Redesigning a nanobody against a Lachnoclostridium nuclear transport factor 2 family protein

The surface this nanobody covered on its target, a nuclear transport factor 2 family protein from Lachnoclostridium, consisted of a helical stretch and neighbouring strands, with lysines and glutamates among hydrophobic and aromatic side chains. All structures and binding outcomes here came from a prediction model, and none was measured experimentally.

Target sequence: MLHTFIKDYYNTISFDRVEEWKEEALRDFFVRNAILFEYKDGIYHRKTIEEYVSEFTSLIKFHPECFEKGFQEKQVSVKIIENDIGMLVSSEYEKCYRISGKEIKEYGINNMSIVKEEGILKIACLIC

Starting nanobody: QVQLVESGGGLVQPGGSLRLSCAASGFISSIDYLYWVRQAPGKGPEWLSHMRVKDGSTKYTDSVKGRFTISRDNAKNTLYLQMNSLKPDDTAVYYCVALIWDGGPSFYWGQGTQVTVSS

Predicted structure:
């Protein structure tokens, strides 16, 4: 079910303690050659899934103080368009973590193109 | 917006040395950390070293500690990686990466420079 897939995505990227982070689990949501774009200040920054996932691992390894109370991305809304050739998802989320003891809450949007690969749902493109 | 351009890669024999450069431009005053990251064929990225821009402090991963040195020329806005005692296992594309903390962390990657260590 596509709603369960999106819920599982947010649960996988989220963790209560840094020991729970598993980059392989997040990578498994994507096709091997997925295209990712991070949108910042009016500009799209293309990334591979390996680069995207390794950034989280790098933050945990080198900046663990940012995650003393964990890291959460929580689904706020979801819009789905499904047809014969694929699925499009636009999902608003709330991101929560801490910097120097100060709670940070941010809102974002994940736009996903989702395909079936061998009967399994995978993200082919993410704009975030 | 930050732009990062790496240079100085090439072919070198085992035991040799190379110095990589990373020229930074754009909103470079906002950069909090600068990293060297490498990716060997068929492997994920390996985050080797970083420098905290505010105070120049550095950290290294165990695989390169003692052999590689990160440094910065503030006048040229250039980050360097001095690589000594190179081994075939050091063969990879080397990337300069900037971290900006603006509310949350944002990473900016250069396009990379190839380093090949072989006899």
């Amino acid at each position: 079910m596509l709603h369960t897939f999106i819920k599982d995505y947010y649960n996988t990227i989220s963790f209560d303690r840094v020991e729970e982070w598993k980059e392989e689990a997040l990578r498994d949501f994507f096709v091997r050659n997925a295209i990712l774009f991070e949108y910042k200040d009016g500009i799209y920054h293309r990334k591979t899934i390996e680069e995207y996932v390794s950034e989280f691992t790098s933050l945990i390894k080198f900046h663990p103080e940012c995650f003393e109370k964990g890291f959460q991305e929580k689904q706020v809304s979801v819009k789905i368009i499904e047809n014969d050739i694929g699925m499009l998802v636009s999902s608003e989320y709330e991101k929560c973590y801490r910097i120097s003891g100060k709670e940070i809450k941010e809102y974002g949007i994940n736009n996903m193109s989702i395909v079936k690969e061998e009967g399994i749902l995978k993200i082919a493109c993410l704009i975030c | 917006q930050v732009q990062l351009v790496e240079s100085g890669g090439g072919l070198v024999q085992p035991g040799g040395s190379l110095r990589l450069s990373c020229a930074a431009s754009g909103f470079i005053s906002s950069i909090d950390y600068l990293y060297w990251v490498r990716q060997a064929p068929g492997k994920g990225p390996e985050w080797l070293s970083h420098m905290r821009v505010k105070d120049g402090s550095t950290k290294y991963t165990d695989s390169v500690k003692g052999r590689f040195t990160i440094s910065r020329d503030n006048a040229k806005n250039t980050l360097y990686l001095q690589m000594n005692s190179l081994k075939p296992d050091d063969t990879a594309v080397y990337y300069c990466v900037a971290l900006i903390w603006d509310g949350g962390p944002s990473f900016y990657w250069g396009q990379g420079t190839q380093v090949t260590v072989s006899s």

Numbering is sequential along each chain and follows no antibody scheme. Every swap was in the binder, and each variant was built on the current lead, initially the starting nanobody.

The first variant combined Gly104His and Ser106Glu in CDR3. The glycine backbone had hydrogen-bonded to target Glu106, and the serine to target Lys40. The pair was predicted to weaken binding. His104 still bonded to the target glutamate, but the binder's new glutamate only rested against Lys40, and contacts with target His45, Lys47 and His63 disappeared. That spread of losses suggested a less well seated loop.

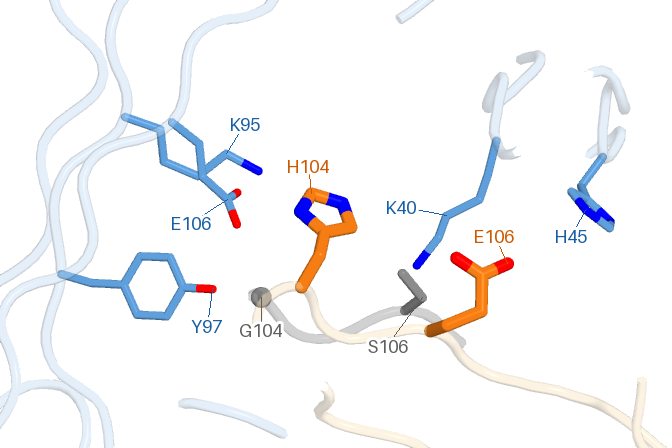
Gly104His and Ser106Glu near target Lys40 and Glu106, with old side chains gray, new ones orange and target residues blue. Dashes in these pictures mark polar contacts in a single prediction; the text follows the consensus of the predictions, so the two can differ.

Trp101Met and Phe107Lys replaced two CDR3 aromatics. The tryptophan had lain against target Leu59, His63, Cys66 and Ile99, while the phenylalanine touched target Glu55 and Leu59 and bonded through its backbone to Lys47. This variant came out far behind in the prediction. The model could not place it reliably, perhaps because it gave up hydrophobic surface and put a charge beside Leu59.

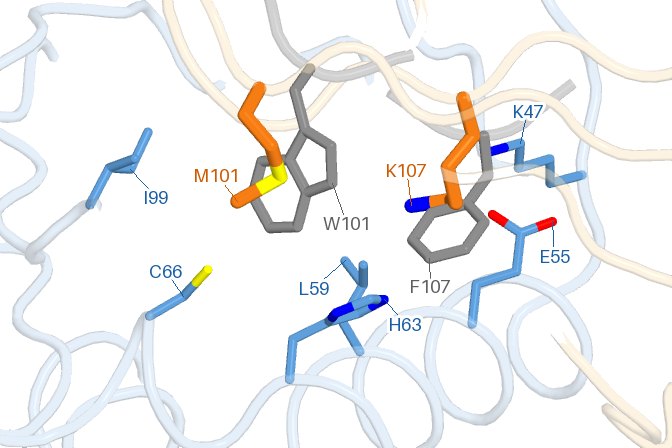
Trp101Met and Phe107Lys with target Glu55, Leu59, His63 and Cys66.

Leu99Ser was paired with Trp101His, at positions that had both contacted target His63. Binding was predicted to diminish sharply, and no dependable pose emerged. Smaller, more polar side chains may have covered this partly hydrophobic patch poorly.

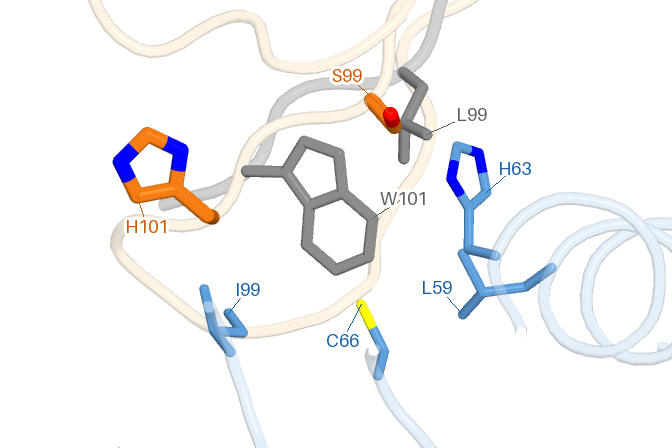
Leu99Ser and Trp101His beside target Leu59, His63, Cys66 and Ile99.

Gly103Met, at a residue whose backbone bonded to target Tyr97, came with Phe107Lys, which removed the ring beside target Glu55 and Leu59. By the model, this variant was much less likely to bind. Its placement was uncertain, and although the recurring lysine was a reasonable suspect, that swap was never tested alone.

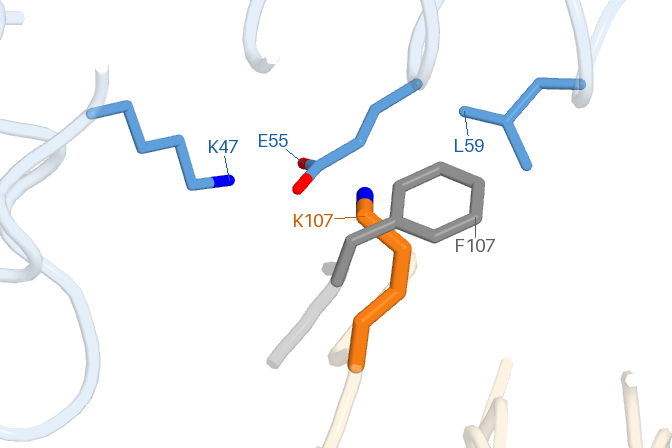
Phe107Lys with target Lys47, Glu55 and Leu59.

Phe107Leu and Tyr108Asp changed adjacent rings, one lying on target Glu55 and Leu59 and the other on target His45. Predicted binding fell steeply, leaving no trustworthy complex to inspect. Losing both rings plausibly left this end of CDR3 with too little packing surface.

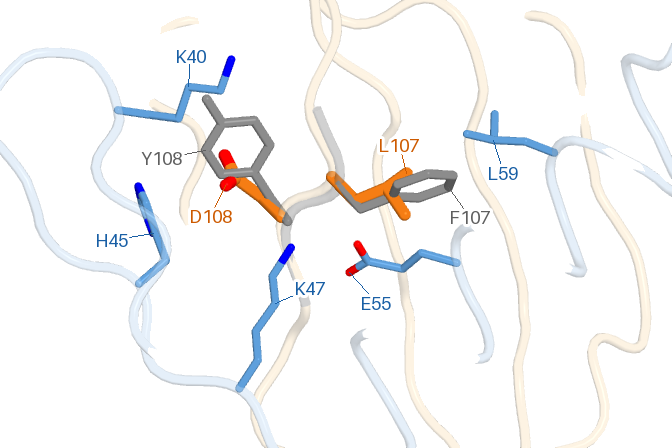
Phe107Leu and Tyr108Asp laid onto the earlier pose, near target His45, Glu55 and Leu59.

Leu99Ile and Phe107Ile put isoleucine where the leucine had met target His63 and the phenylalanine had met target Glu55 and Leu59. The prediction put this pair far behind, without a settled binding mode. Hydrophobicity alone was apparently insufficient, and branching close to the backbone may have suited the loop badly.

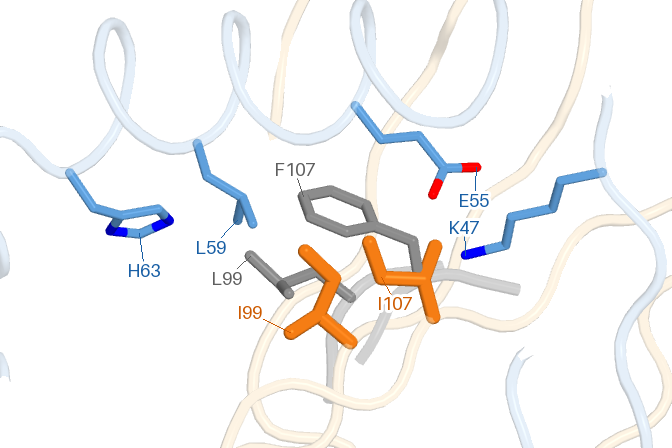
Leu99Ile and Phe107Ile with target Glu55, Leu59 and His63.

Trp101Met was next combined with Gly104Leu, altering the ring that spanned target Leu59, His63, Cys66 and Ile99 and the glycine bonded to target Glu106. The combination was predicted to strengthen binding and became the current lead. Met101 only grazed His63 and Cys66, but Leu104 settled against target Tyr97 and binder Leu99 reached Leu59. The Phe107 backbone also replaced binder Ser106 as a partner for target Lys40. New hydrophobic packing probably outweighed the loss of the tryptophan.

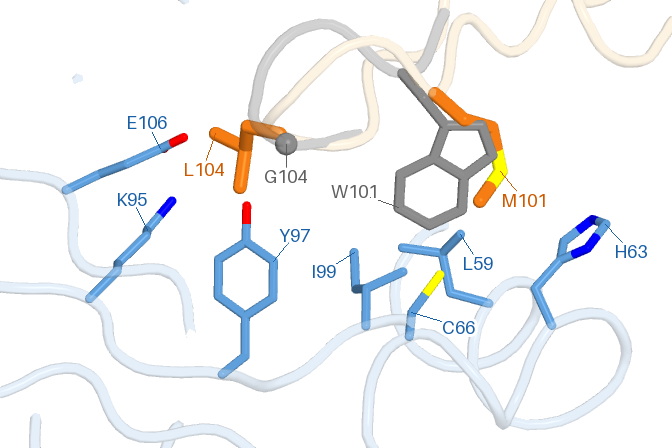
Trp101Met and Gly104Leu among target His63, Cys66, Tyr97 and Glu106.

Tyr33Met in CDR1 and Leu104Met changed residues resting on target His63 and Tyr97, respectively. The result was less likely to bind, by the model. Met104 kept Tyr97 and added target Lys95, but Met33 hardly reached His63, and binder Tyr35 lost its hydrogen bond there. A looser hold on the histidine may have been the cost.

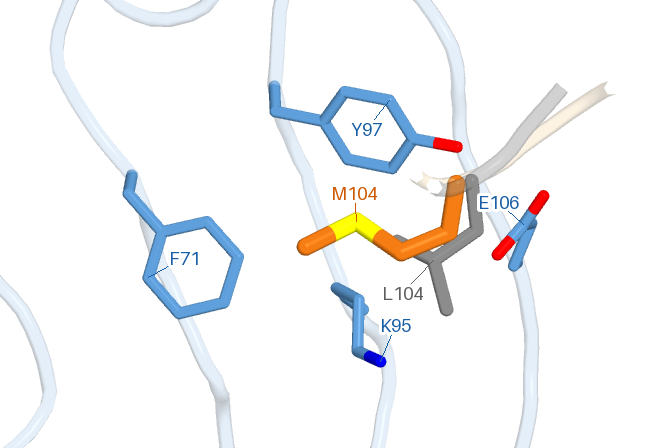
Leu104Met near target Phe71, Lys95 and Tyr97.

Leu99Lys and Gly103Leu replaced a leucine touching target Leu59 and His63 and a glycine that now only skimmed target Tyr97, Ile99 and Glu106. Together they were predicted to diminish binding. Lys99 kept the same partners, while Leu103 gained a backbone bond to Tyr97 and contact with target Ile104. These contacts did not explain the decline, though partly burying a lysine could have been unfavorable.

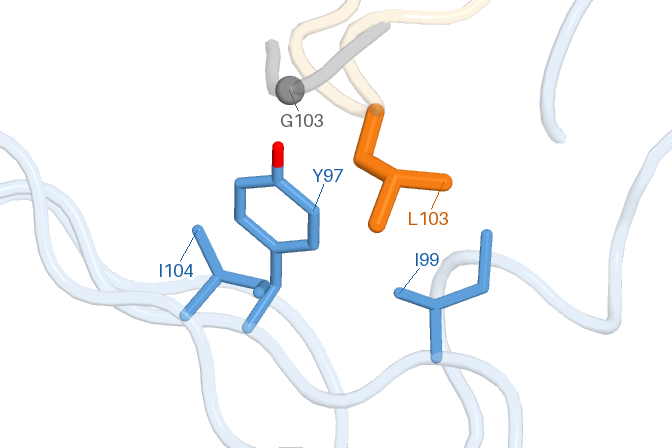
Gly103Leu beside target Tyr97, Ile99 and Ile104.

Gly103Val changed the same lightly engaged glycine, and Phe107Arg changed the residue lying on target Glu55 and Leu59, with backbone bonds to Lys40 and Lys47. The model predicted much weaker binding and found no convincing pose. Arginine could in principle pair with Glu55, but nothing suggested that a positive charge helped here.

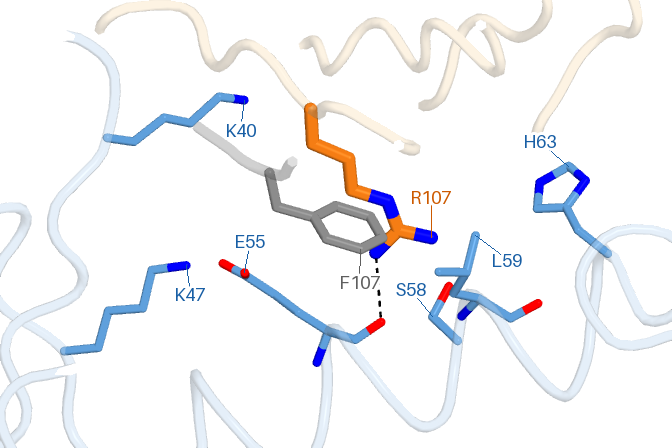
Phe107Arg with target Lys40, Lys47, Glu55 and Leu59.

Tyr35Ser removed a side chain hydrogen-bonded to target His63, while Leu104Trp enlarged the one on target Tyr97. This variant came out ahead in the prediction, and both swaps were carried forward. Trp104 nestled among target Phe56, Leu59, Phe67, Phe71, Lys95 and Tyr97, with a backbone bond to Tyr97. Ser35 made no lasting contact, but binder His50 now bonded to His63, Met101 leaned on it, and binder Lys59 met target Phe62. Filling the aromatic pocket was a likely benefit, although the swaps were not separated.

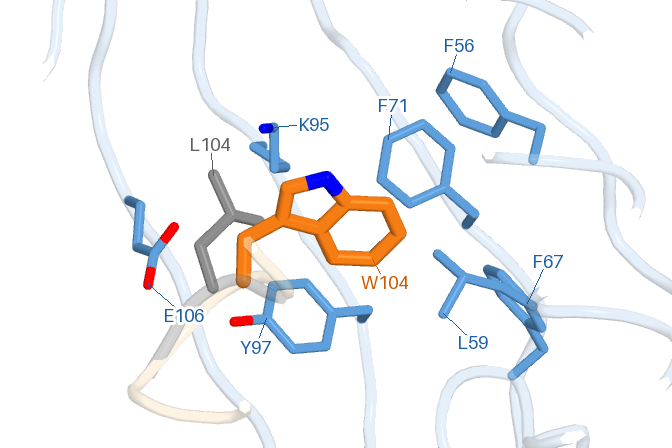
Leu104Trp among target Phe56, Leu59, Phe67, Phe71 and Tyr97.

Tyr33Ala and Phe107Asn took away the ring on target His63 and the ring on target Glu55 and Leu59. Predicted binding was about unchanged, so the current lead stayed. Ala33 scarcely reached the target, but binder Arg52 contacted His63 and bonded to the backbone of target Phe62. Asn107 kept Glu55 and made a backbone bond to target Lys47. These gains may have compensated for the missing rings.

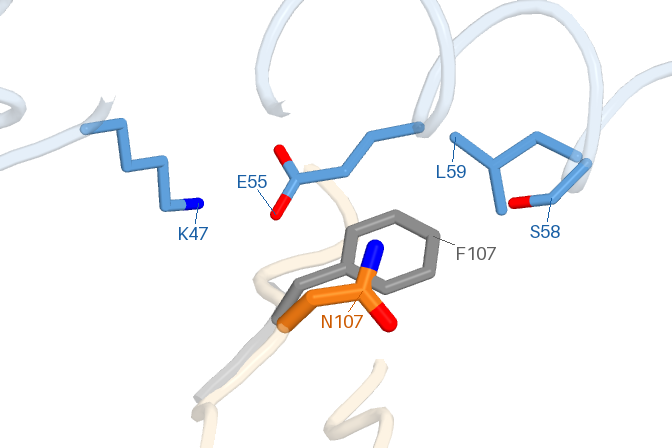
Phe107Asn near target Lys47, Glu55, Ser58 and Leu59.

Phe107Asn was then paired with Leu99Val, again replacing the ring on target Glu55 and Leu59, along with a leucine that now only brushed target Leu59 and His63. This version fell far behind in the prediction. The nanobody adopted a different pose, with Val99 against Leu59 and His63, and Asn107 touching Leu59 and bonding to target Ser58. Tolerance for asparagine therefore seemed to depend on the accompanying swap.

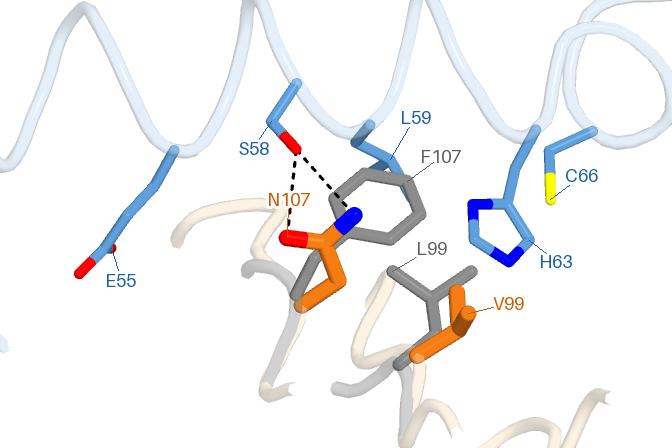
Phe107Asn and Leu99Val near target Ser58, Leu59 and His63, with the old binder laid onto the new pose.

His50Tyr in CDR2 came with Tyr108Leu. The histidine had touched target Phe62 and bonded to His63, while the old tyrosine lay on target His45. The swaps were predicted to weaken binding. Contacts with Phe62 and His45 survived, but His63 lost both that hydrogen bond and its packing with binder Met101. The longer tyrosine probably could not reproduce histidine's bonding geometry.

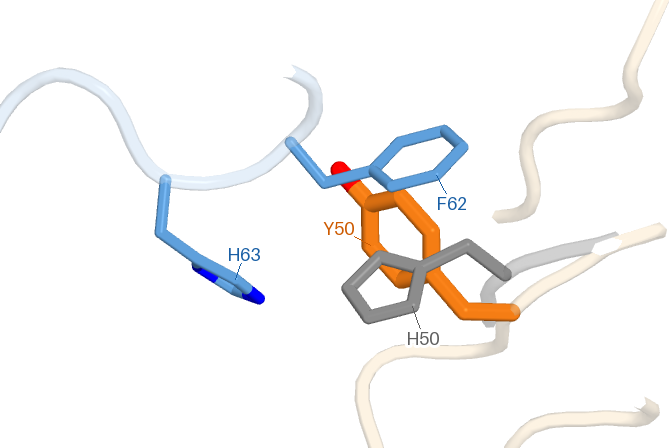
His50Tyr beside target Phe62 and His63.

Trp104Gly and Pro105Tyr removed the tryptophan from the target's aromatic pocket and replaced the adjacent proline, which had touched target Leu59. The pair was predicted to boost binding and became the current lead. Gly104 made only glancing contacts, whereas Tyr105 lay against target Leu59 and Tyr97 and took over the backbone bond to Tyr97. Binder Phe107 and Tyr108 both engaged target Lys40. Moving the ring along a more flexible loop may have improved the overall fit, even without Trp104 in the pocket.

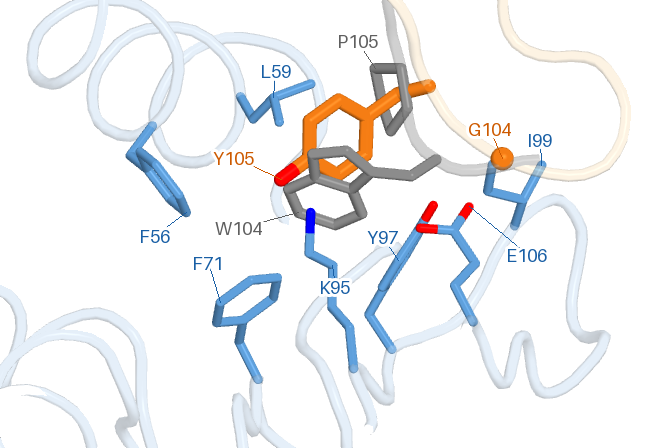
Trp104Gly and Pro105Tyr with target Phe56, Leu59, Phe71 and Tyr97.

Tyr33Arg and Leu99Phe changed a ring resting on target His63 and a leucine just within reach of target Leu59 and His63. By the model, binding became far less likely. Arg33 bonded to His63 and the target Phe62 backbone, and Phe99 contacted target Leu59, His63 and Cys66, yet binder His50 lost its bond to His63. Crowding was a possible cause, though the contacts hardly explained so large a drop.

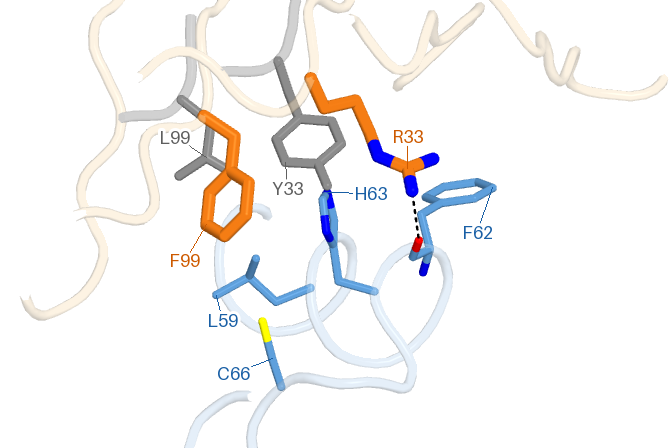
Tyr33Arg and Leu99Phe around target Leu59, Phe62, His63 and Cys66.

His50Phe and Gly103Phe replaced the histidine that lay on target Phe62 and bonded to His63, and a glycine at the fringe of target Ile104 and Glu106. The variant came out behind in the prediction. Phe50 retained only Phe62, binder Lys59 lost that same partner, and Phe103 gained no firm contact. Phenylalanine's inability to supply the side-chain hydrogen bond offered a likely explanation.

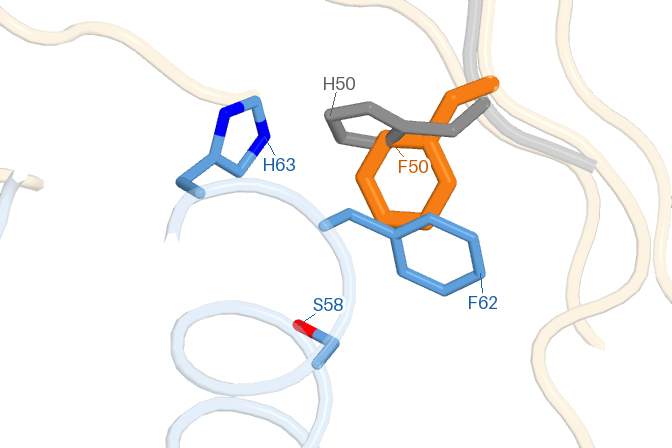
His50Phe with target Ser58, Phe62 and His63.

Leu99Met and Gly104Tyr altered two loosely engaged residues, the leucine near target Leu59 and His63 and the glycine near target Tyr97, Ile99, Ile104 and Glu106. Binding was predicted to diminish. Met99 packed against Leu59 and His63, and Tyr104 against Glu106, so the contacts gave no clear reason. With tyrosine already at 105, the loop may have needed glycine's flexibility.

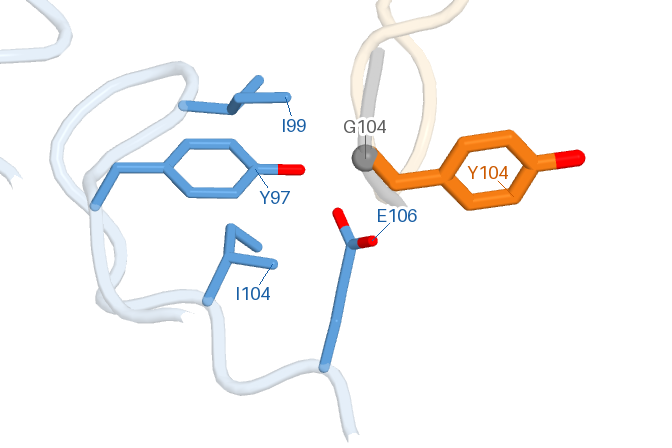
Gly104Tyr near target Tyr97, Ile99, Ile104 and Glu106.

The best design overall carried Tyr35Ser, Trp101Met and Pro105Tyr, with position 104 back at glycine. It came out far ahead of the starting nanobody in the prediction, with a confidently modelled interface.

Final nanobody: QVQLVESGGGLVQPGGSLRLSCAASGFISSIDYLSWVRQAPGKGPEWLSHMRVKDGSTKYTDSVKGRFTISRDNAKNTLYLQMNSLKPDDTAVYYCVALIMDGGYSFYWGQGTQVTVSS

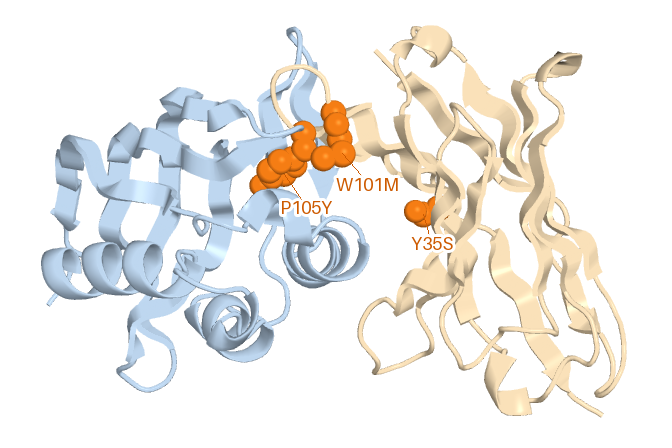
The whole final complex, with the target pale blue, the binder pale orange and side chains that differ from the start as orange spheres.

Taken together, the predictions favored a CDR3 aromatic lying against target Leu59 and Tyr97 with a backbone bond to Tyr97, best supplied by Tyr105 following glycines. They also favored binder His50 for its hydrogen bond to target His63, with Tyr33 and Met101 packing alongside, and Phe107 over target Glu55 and Leu59. Binder Tyr108 covered target Lys40 and His45. Framework Pro45, Trp47 and Trp109 held the target helix from Glu50 to Ser58, but were never varied.

The predictions disfavored variants with a positive or aliphatic residue at binder position 107, a larger ring at 50, a bulky residue at 103 or any tested replacement for Leu99. Because swaps always came in pairs, these preferences remained inferences. Extra contacts alone did not ensure better predicted binding, and the model preferred a binder that engaged target Tyr97 while keeping its hold on Leu59 and His63.